The binder covers a helical surface of the flagellar protein FliT from an unclassified Pseudomonas, where hydrophobic side chains lie among charged ones. It is a minibinder of 94 residues. Every structure and binding effect described here is computed rather than measured.

Target sequence: MPNAVELQRLQALHERLTQALQSKDWASFGSIDSAIRETLKQLDGVPPSAELQAARQRLKQLHGRALQGCENECERLRKLLTAHLQYAEGSAAYRQLND

Starting binder: KKDKKKKKKKKKKELKELAKEILYYLDEFWKEVRKLPPDDRSASIYILEILEILLKVAEALDDDSASSEEVAKKLKLALKKVKRIIKILKKKKN

Predicted starting complex, target first:
């Protein structure tokens, strides 16, 4: 009952982030990250309850996992860029021979 | 034998150089973001910007309908954005 609005905000953000991670919707992650930062900043002025603190901790843990997922995706894309460079080099050579 | 191969090799070489520069500055980005304090949550902002840049690069490289000039333009934009982020990160340490 105490902090019901704040708890609902944290739970909604947790759900949005969970859905973005499951669908790998990295494009939406920026707006979710901004909303998380703003909400946690607003809660700094609210006396903590055990429920509110637990919800904040759950969201922070998920946010950390999401950020690690973003770093992993950056590495995957780095590898793809390297592979496309090697493929484009081979394809260009092949086209030159056939033209 | 060399005029047509030389022109196509120049286009391929330009794309190769752009991709190499992007990869080089991506490595520089990770070096700089790792220097941020562990509790500095602004790191997520820069990581997300880099991810968006890389997604656009991957999209450009996978677009079979795009000319090499169109792809190079998009890679040049990506390179400019990565360099800008690195400059911001280096200023934070000043």
């Amino acid at each position: 009952m105490p902090n019901a609005v704040e708890l609902q905000r944290l739970q909604a953000l947790h759900e949005r982030l969970t859905q973005a991670l499951q669908s790998k919707d990295w494009a939406s992650f920026g707006s979710i990250d901004s909303a998380i930062r703003e909400t946690l900043k607003q809660l700094d002025g609210v006396p903590p309850s055990a429920e509110l603190q637990a919800a904040r901790q759950r969201l922070k843990q998920l946010h950390g996992r999401a950020l690690q997922g973003c770093e992993n995706e950056c590495e995957r894309l780095r590898k793809l860029l390297t592979a496309h460079l090697q493929y484009a080099e081979g394809s260009a050579a092949y086209r030159q021979l056939n033209d | 034998k060399k005029d047509k191969k030389k022109k196509k090799k120049k286009k391929k070489k330009e794309l190769k150089e752009l991709a190499k520069e992007i990869l080089y500055y991506l490595d520089e980005f990770w070096k700089e973001v790792r220097k941020l304090p562990p509790d500095d949550r602004s790191a997520s902002i820069y990581i997300l910007e880099i991810l968006e840049i890389l997604l656009k690069v991957a999209e450009a490289l996978d677009d079979d309908s795009a000319s090499s000039e169109e792809v190079a333009k998009k890679l040049k934009l990506a390179l400019k954005k990565v360099k800008r982020i690195i400059k911001i990160l280096k200023k934070k340490k000043n």

Each round makes several swaps in the binder and is compared with the parent sequence, the best design so far. Because the swaps come together, explanations are inferences.

Round 1. What does R34->H/L51->M/D62->T do to the starting binder?

Result: Predicted affinity decreases. In helix 1, H34 gives up the salt bridge that arginine made with target E71, a possible cost. In helix 2, M51 keeps leucine's contacts with target W26, C70, E73 and C74, while position 62 has no steady partner either way.

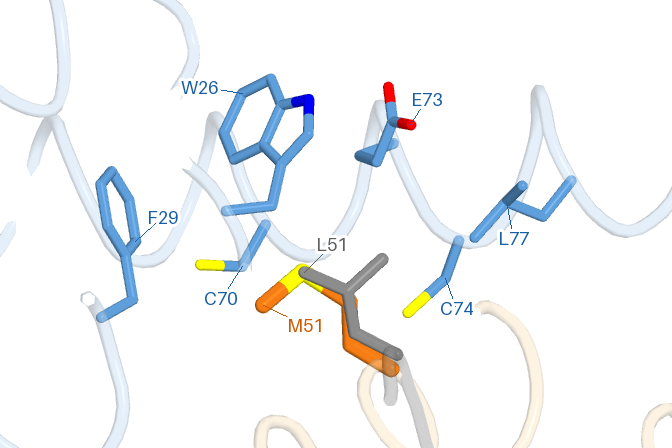
L51->M near target W26, C70, E73 and C74, with the old side chain gray, the new one orange and target residues blue. These views use one predicted model apiece and draw its polar contacts as dashes; only those that persist from model to model count as bonds in the text.

Round 2. How does K9->L/I47->Y/L51->F fare?

Result: Predicted binding is far weaker, and the complex cannot be modelled reliably. K9 only grazed the target, whereas I47 touched target E71 and L51 lay against target W26 and C74. Two aromatic rings a helical turn apart may crowd this surface.

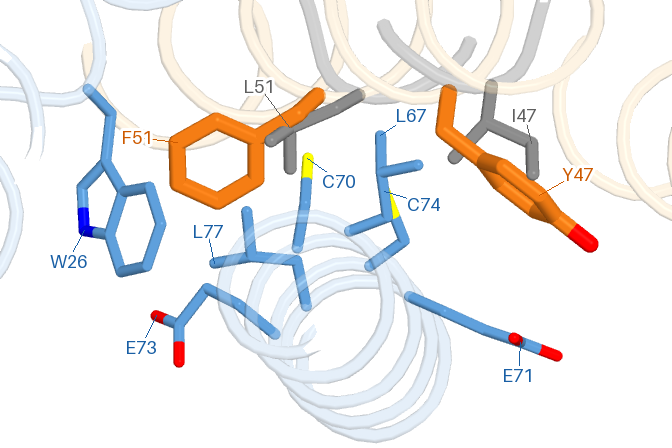
L51->F and I47->Y beside target W26, C70, E71 and C74.

Round 3. What follows from I47->M/I50->T/A58->V?

Result: The design is predicted to bind much more weakly. M47 extends beyond target E71 to L67 and C70, T50 meets target C74, and V58 reaches target L81 as binder I22 leaves it. These mostly added contacts do not explain the drop.

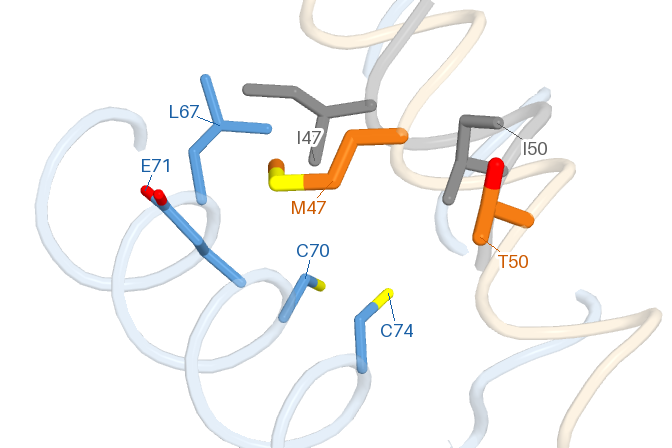
I47->M and I50->T with target L67, C70, E71 and C74.

Round 4. What is the effect of A19->L/R41->D/K81->D?

Result: Predicted affinity increases, and this becomes the parent sequence. In helix 1, alanine touched only target L81, but the larger L19 also covers target H84 and L85. The loop swap removes a positive charge near target K60, and D41 forms a backbone hydrogen bond with target R37. Better burial and less repulsion could both help, although binder R34 loses its salt bridge. Binder D81, in helix 3, makes no lasting contact.

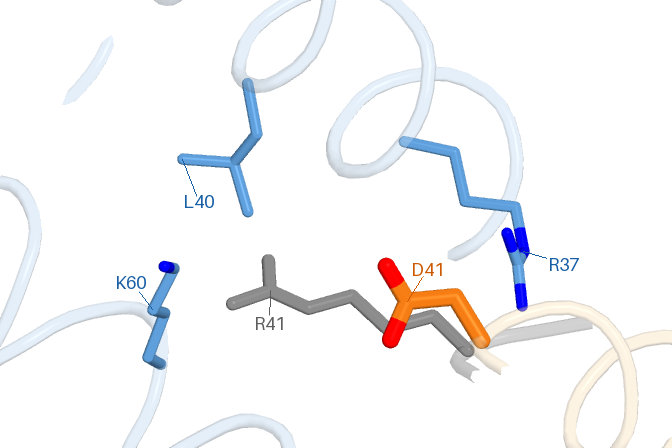
R41->D near target R37, L40 and K60.

Round 5. How does the binder respond to L23->S/S42->Q/L55->Y?

Result: The combination is computed to be unfavorable. Y55 adds hydrogen bonds to target W26 and E73, but small, polar S23 abandons leucine's contact with target L81, and Q42 finds no partner. Binder L26 and L48 also lose contacts, so lost packing may outweigh the new bonds.

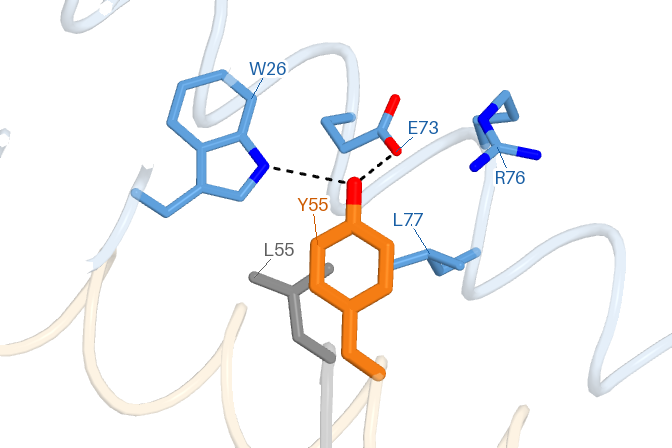
L55->Y among target W26, E73, R76 and L77.

Round 6. What happens with K20->R/L26->Q/V57->A?

Result: Predicted affinity is essentially unchanged, and the parent sequence stays. Like lysine, R20 touches target L85 and pairs with target E89. Q26 retains contact with target R78 and adds a hydrogen bond to the backbone of target C74, perhaps offsetting A57's loss of target L81.

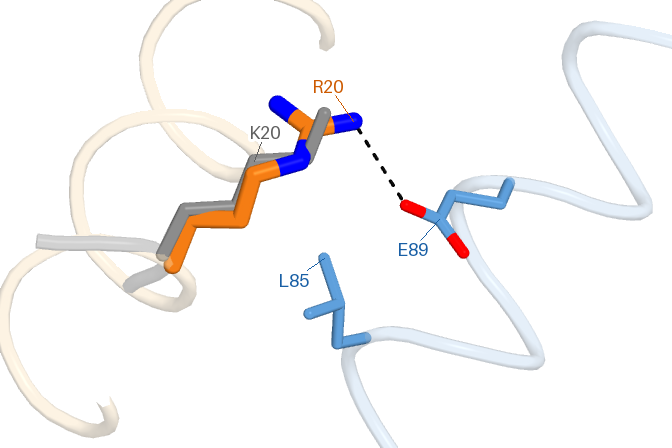
K20->R beside target L85 and E89.

Round 7. Where does L19->I/L51->F/L55->V lead?

Result: Predicted binding is weaker. I19 no longer reaches target H84, F51 trades target C70 for L77, and the shorter V55 loses target W26 and only brushes L77. All remain hydrophobic, which suggests that shape and reach matter too.

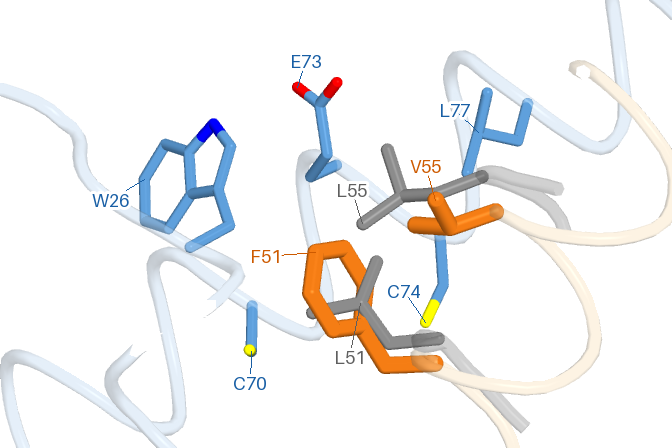
L51->F and L55->V with target W26, C70, C74 and L77.

Round 8. What comes of K20->Q/L26->E/I47->S/L48->R?

Result: Predicted affinity decreases sharply, and the binder shifts on the target. Q20 loses the salt bridge to target E89, while E26 gains one to target R78. S47 makes only faint contact, and R48 keeps target F29 but leaves D33 and C70. Polar side chains at 47 and 48 probably suit this largely hydrophobic patch poorly.

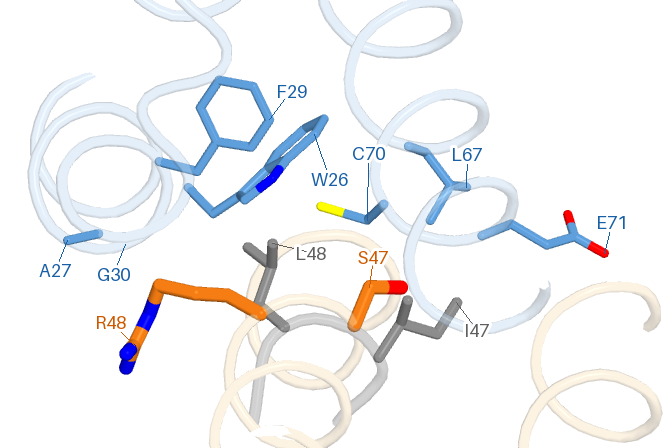
L48->R and I47->S near target F29, G30, L67 and C70.

Round 9. How does K16->H/L26->W/L51->W compare?

Result: These swaps are expected to reduce affinity greatly. H16 touches target L85 in place of A88 and E89, and W51 keeps leucine's partners. W26 of the binder spreads from target R78 onto C74 and L77, while binder L54 loses target L77, hinting that bulky rings displace existing packing.

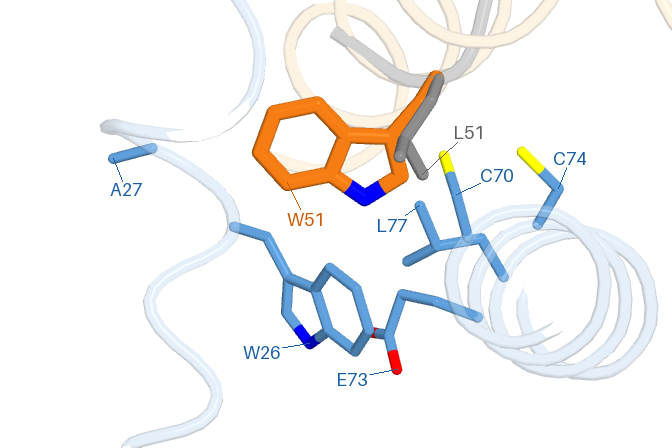
L51->W against target W26, C70, E73 and C74.

Round 10. What does I47->M/L51->F/L54->F do?

Result: Predicted binding is much weaker. M47 moves from target E71 to L67, F51 keeps the same neighbors, and F54 adds target R78 to C74 and L77. The binder repositions, separating its L26 from target R78 and breaking the hydrogen bond from its S44 to target D33. The added bulk may prevent helix 2 from settling as before.

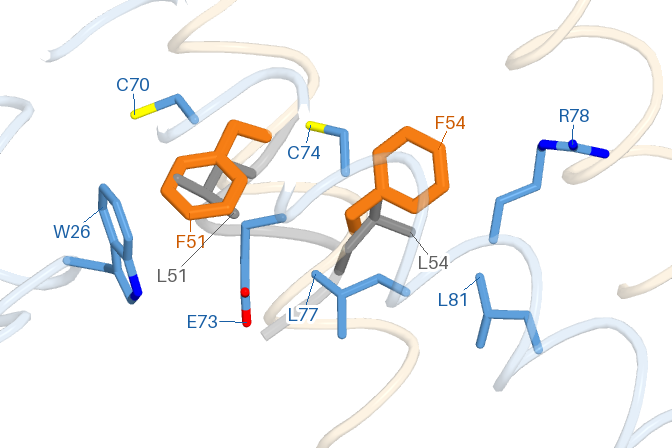
L51->F and L54->F near target W26, C74, L77 and R78.

Round 11. What is the outcome of S44->K/I45->V/L51->A/A58->I?

Result: The set is computed to be strongly unfavorable. K44 replaces the hydrogen bond to target D33 with a positive charge near target R37. V45 falls short of that arginine, and A51 loses nearly all of leucine's packing. I58 gains a firmer hold on target L77 and L80, apparently too little to compensate.

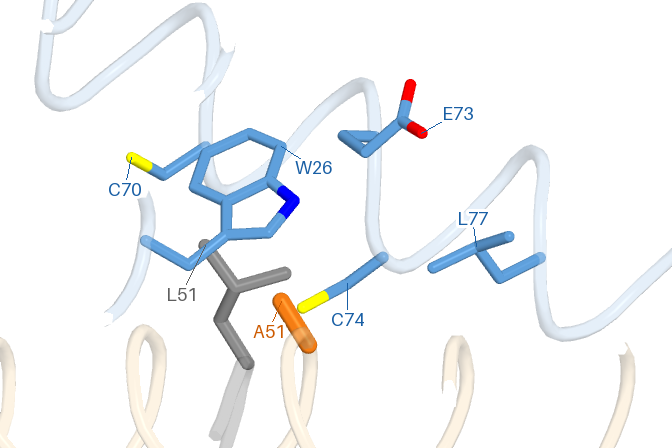
L51->A facing target W26, C70, C74 and L77.

Round 12. How does K16->F/I47->V/L48->F/D62->F fare?

Result: This design is predicted to bind more tightly and becomes the parent sequence. F16 adds target L85 to lysine's partners, A88 and E89. V47, though smaller, now touches target L67 and C70 as well as E71, and F48 adds target L67 while keeping F29, D33 and C70. Where aspartate skimmed target H84, F62 rests against it and L80. Broader hydrophobic coverage plausibly explains the gain, but no single swap can claim it.

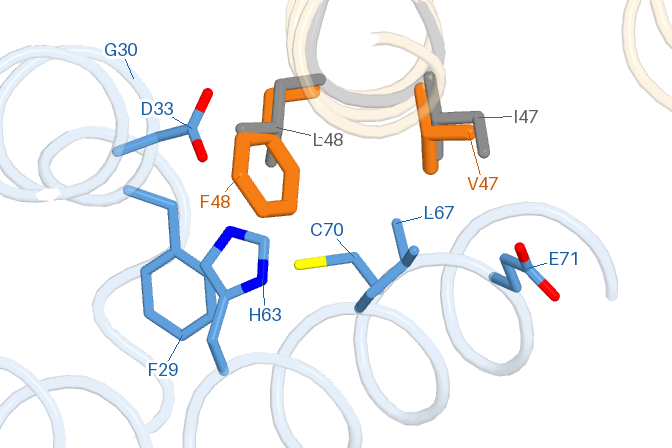
L48->F and I47->V with target F29, D33, L67 and C70.

Round 13. What follows from F16->W/W30->Y/S44->W/L54->Y?

Result: Predicted affinity decreases steeply. W16 keeps phenylalanine's partners, but Y30 loosens contact with target E71 and C74. W44 forfeits serine's hydrogen bonds to target D33 and R37, and binder D41 loses its own to R37. Y54 spreads onto target R78 and L81 as binder L26 leaves R78. Disrupting the polar network is a likely contributor.

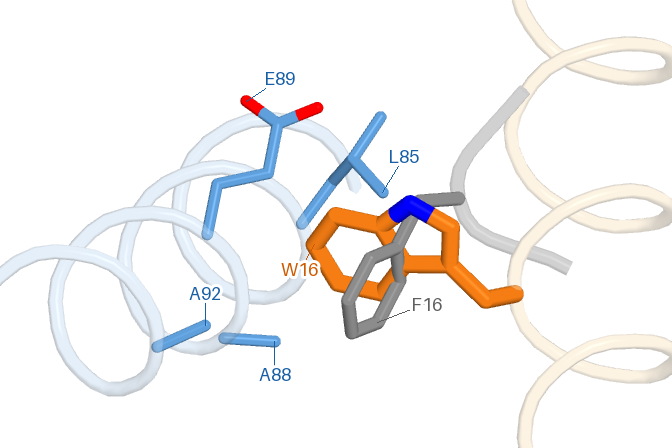
F16->W beside target L85, A88, E89 and A92.

Round 14. What happens with D40->Y/I45->A/L54->Y?

Result: The variant is predicted to bind more weakly. Loop position 40 stays free of steady contacts, and A45 loses isoleucine's packing against target R37. Y54 again reaches target R78 while binder L26 loses it, as with F54, suggesting that a ring here competes with its neighbor.

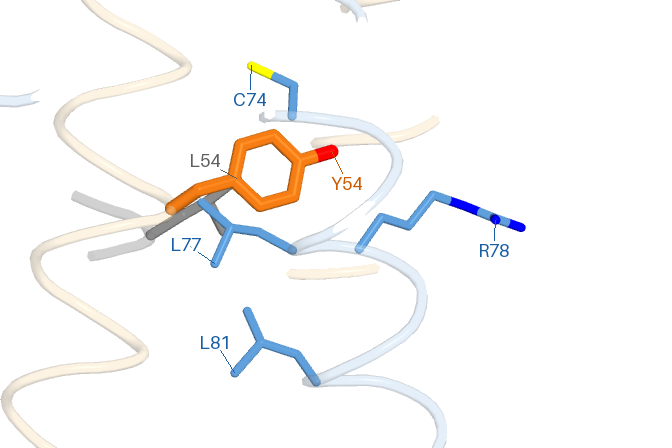
L54->Y with target C74, L77, R78 and L81.

Round 15. What is the effect of F16->R/S44->M/L51->Y/A58->I?

Result: A large decrease in affinity is predicted. R16 keeps the same partners, Y51 adds target L77, and I58 meets target L80 and L81. However, M44 cannot make serine's side-chain hydrogen bonds, and binder I45, F48 and L55 each lose a partner. Those losses seem to outweigh a new salt bridge between binder D41 and target R37.

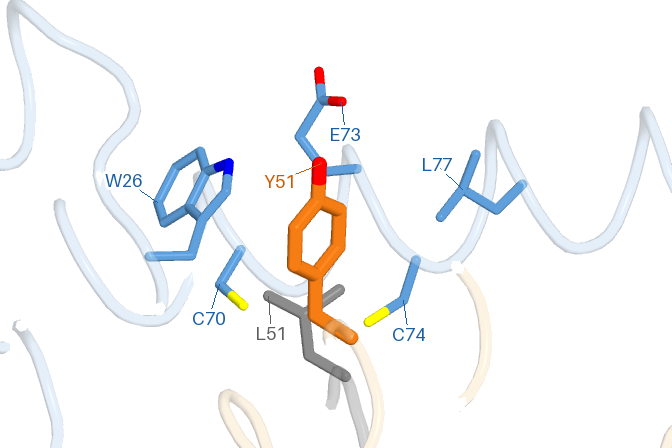
L51->Y among target W26, C70, C74 and L77.

Round 16. How does K20->Y/L26->E/I45->D compare?

Result: Predicted binding is weaker. E26 and D45 form salt bridges with target R78 and R37, respectively, but D45 also lies near the like-charged target D33. Y20 gives up both lysine's contact with target L85 and its salt bridge to target E89, which may cost more than the new pairs supply.

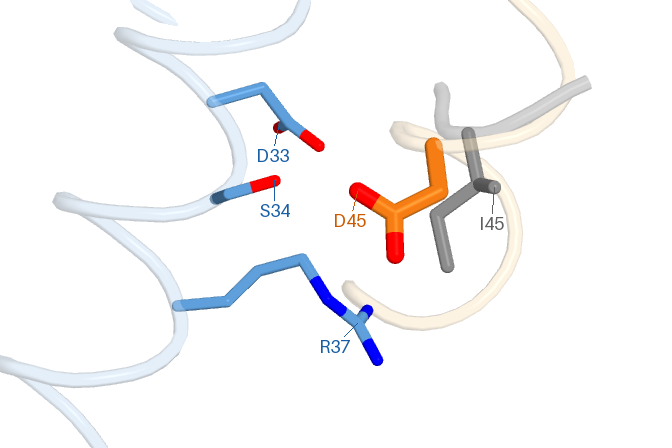
I45->D near target D33, S34 and R37.

Round 17. What comes of K12->R/F16->H/L23->N?

Result: The swaps are expected to reduce affinity. R12 gains a hydrogen bond to the backbone of target A88 but remains near positive target R95. H16 keeps only target L85, and N23 loses leucine's packing against target L81 and T82. Helix 1 probably suffers from reduced hydrophobic coverage.

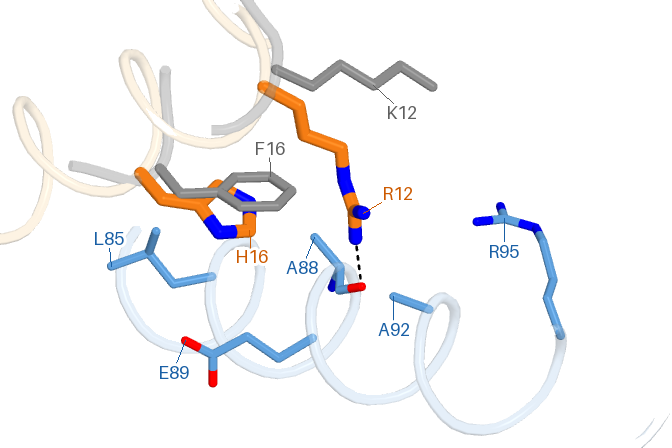
F16->H and K12->R with target L85, A88, A92 and R95.

Round 18. What does D3->T/F29->V/F48->I/L55->I do?

Result: Predicted affinity stays about level, so the parent sequence is retained. Binder positions 3 and 29 have no steady target partners. I48 keeps target F29 and D33 and trades L67 and C70 for G30, while I55 keeps target W26 but loses L77. New contacts from binder S44 and I50 may compensate.

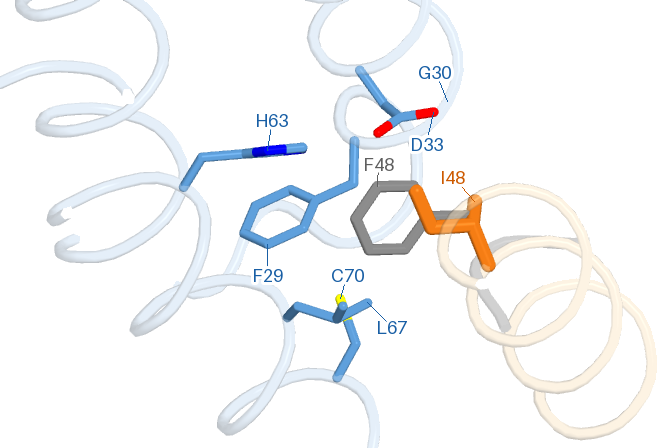
F48->I near target F29, G30, D33, L67 and C70.

The best design comes from round 12 and carries K16->F/A19->L/R41->D/I47->V/L48->F/D62->F/K81->D. Its interface is modelled with confidence, and it is predicted to bind more tightly than the starting binder.

Final binder: KKDKKKKKKKKKKELFELLKEILYYLDEFWKEVRKLPPDDDSASIYVFEILEILLKVAEALFDDSASSEEVAKKLKLALKDVKRIIKILKKKKN

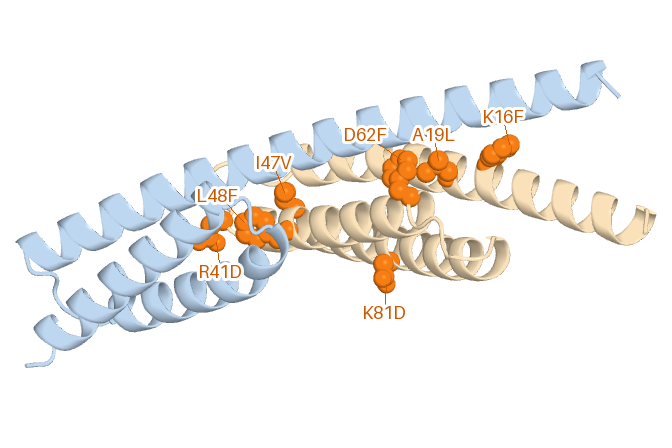
The final complex, with the target pale blue, the binder pale orange and side chains that differ from the start as orange spheres.

For this target, the predictions favor a hydrophobic face spanning two binder helices. On helix 1, F16, L19 and L23 cover the target stretch from L81 to E89, and W30 covers target E71 and C74. On helix 2, they favor compact V47, phenylalanine or an aliphatic residue at 48 against target F29, and F62 against target L80 and H84. Leucines at 51, 54 and 55 suit the surface around target W26, C74 and L77, with isoleucine also tolerated at 55.

The favored polar features are a positive residue at binder position 20 for target E89, and D41 with a small, hydrogen-bonding S44 near target D33 and R37, supported by hydrophobic I45. Although no swap was tested alone, the predictions argue against large residues at 44, aromatic rings at 51 or 54, alanine at 51, polar residues at 23, 47 or 48, and trading established packing for an extra hydrogen bond or salt bridge.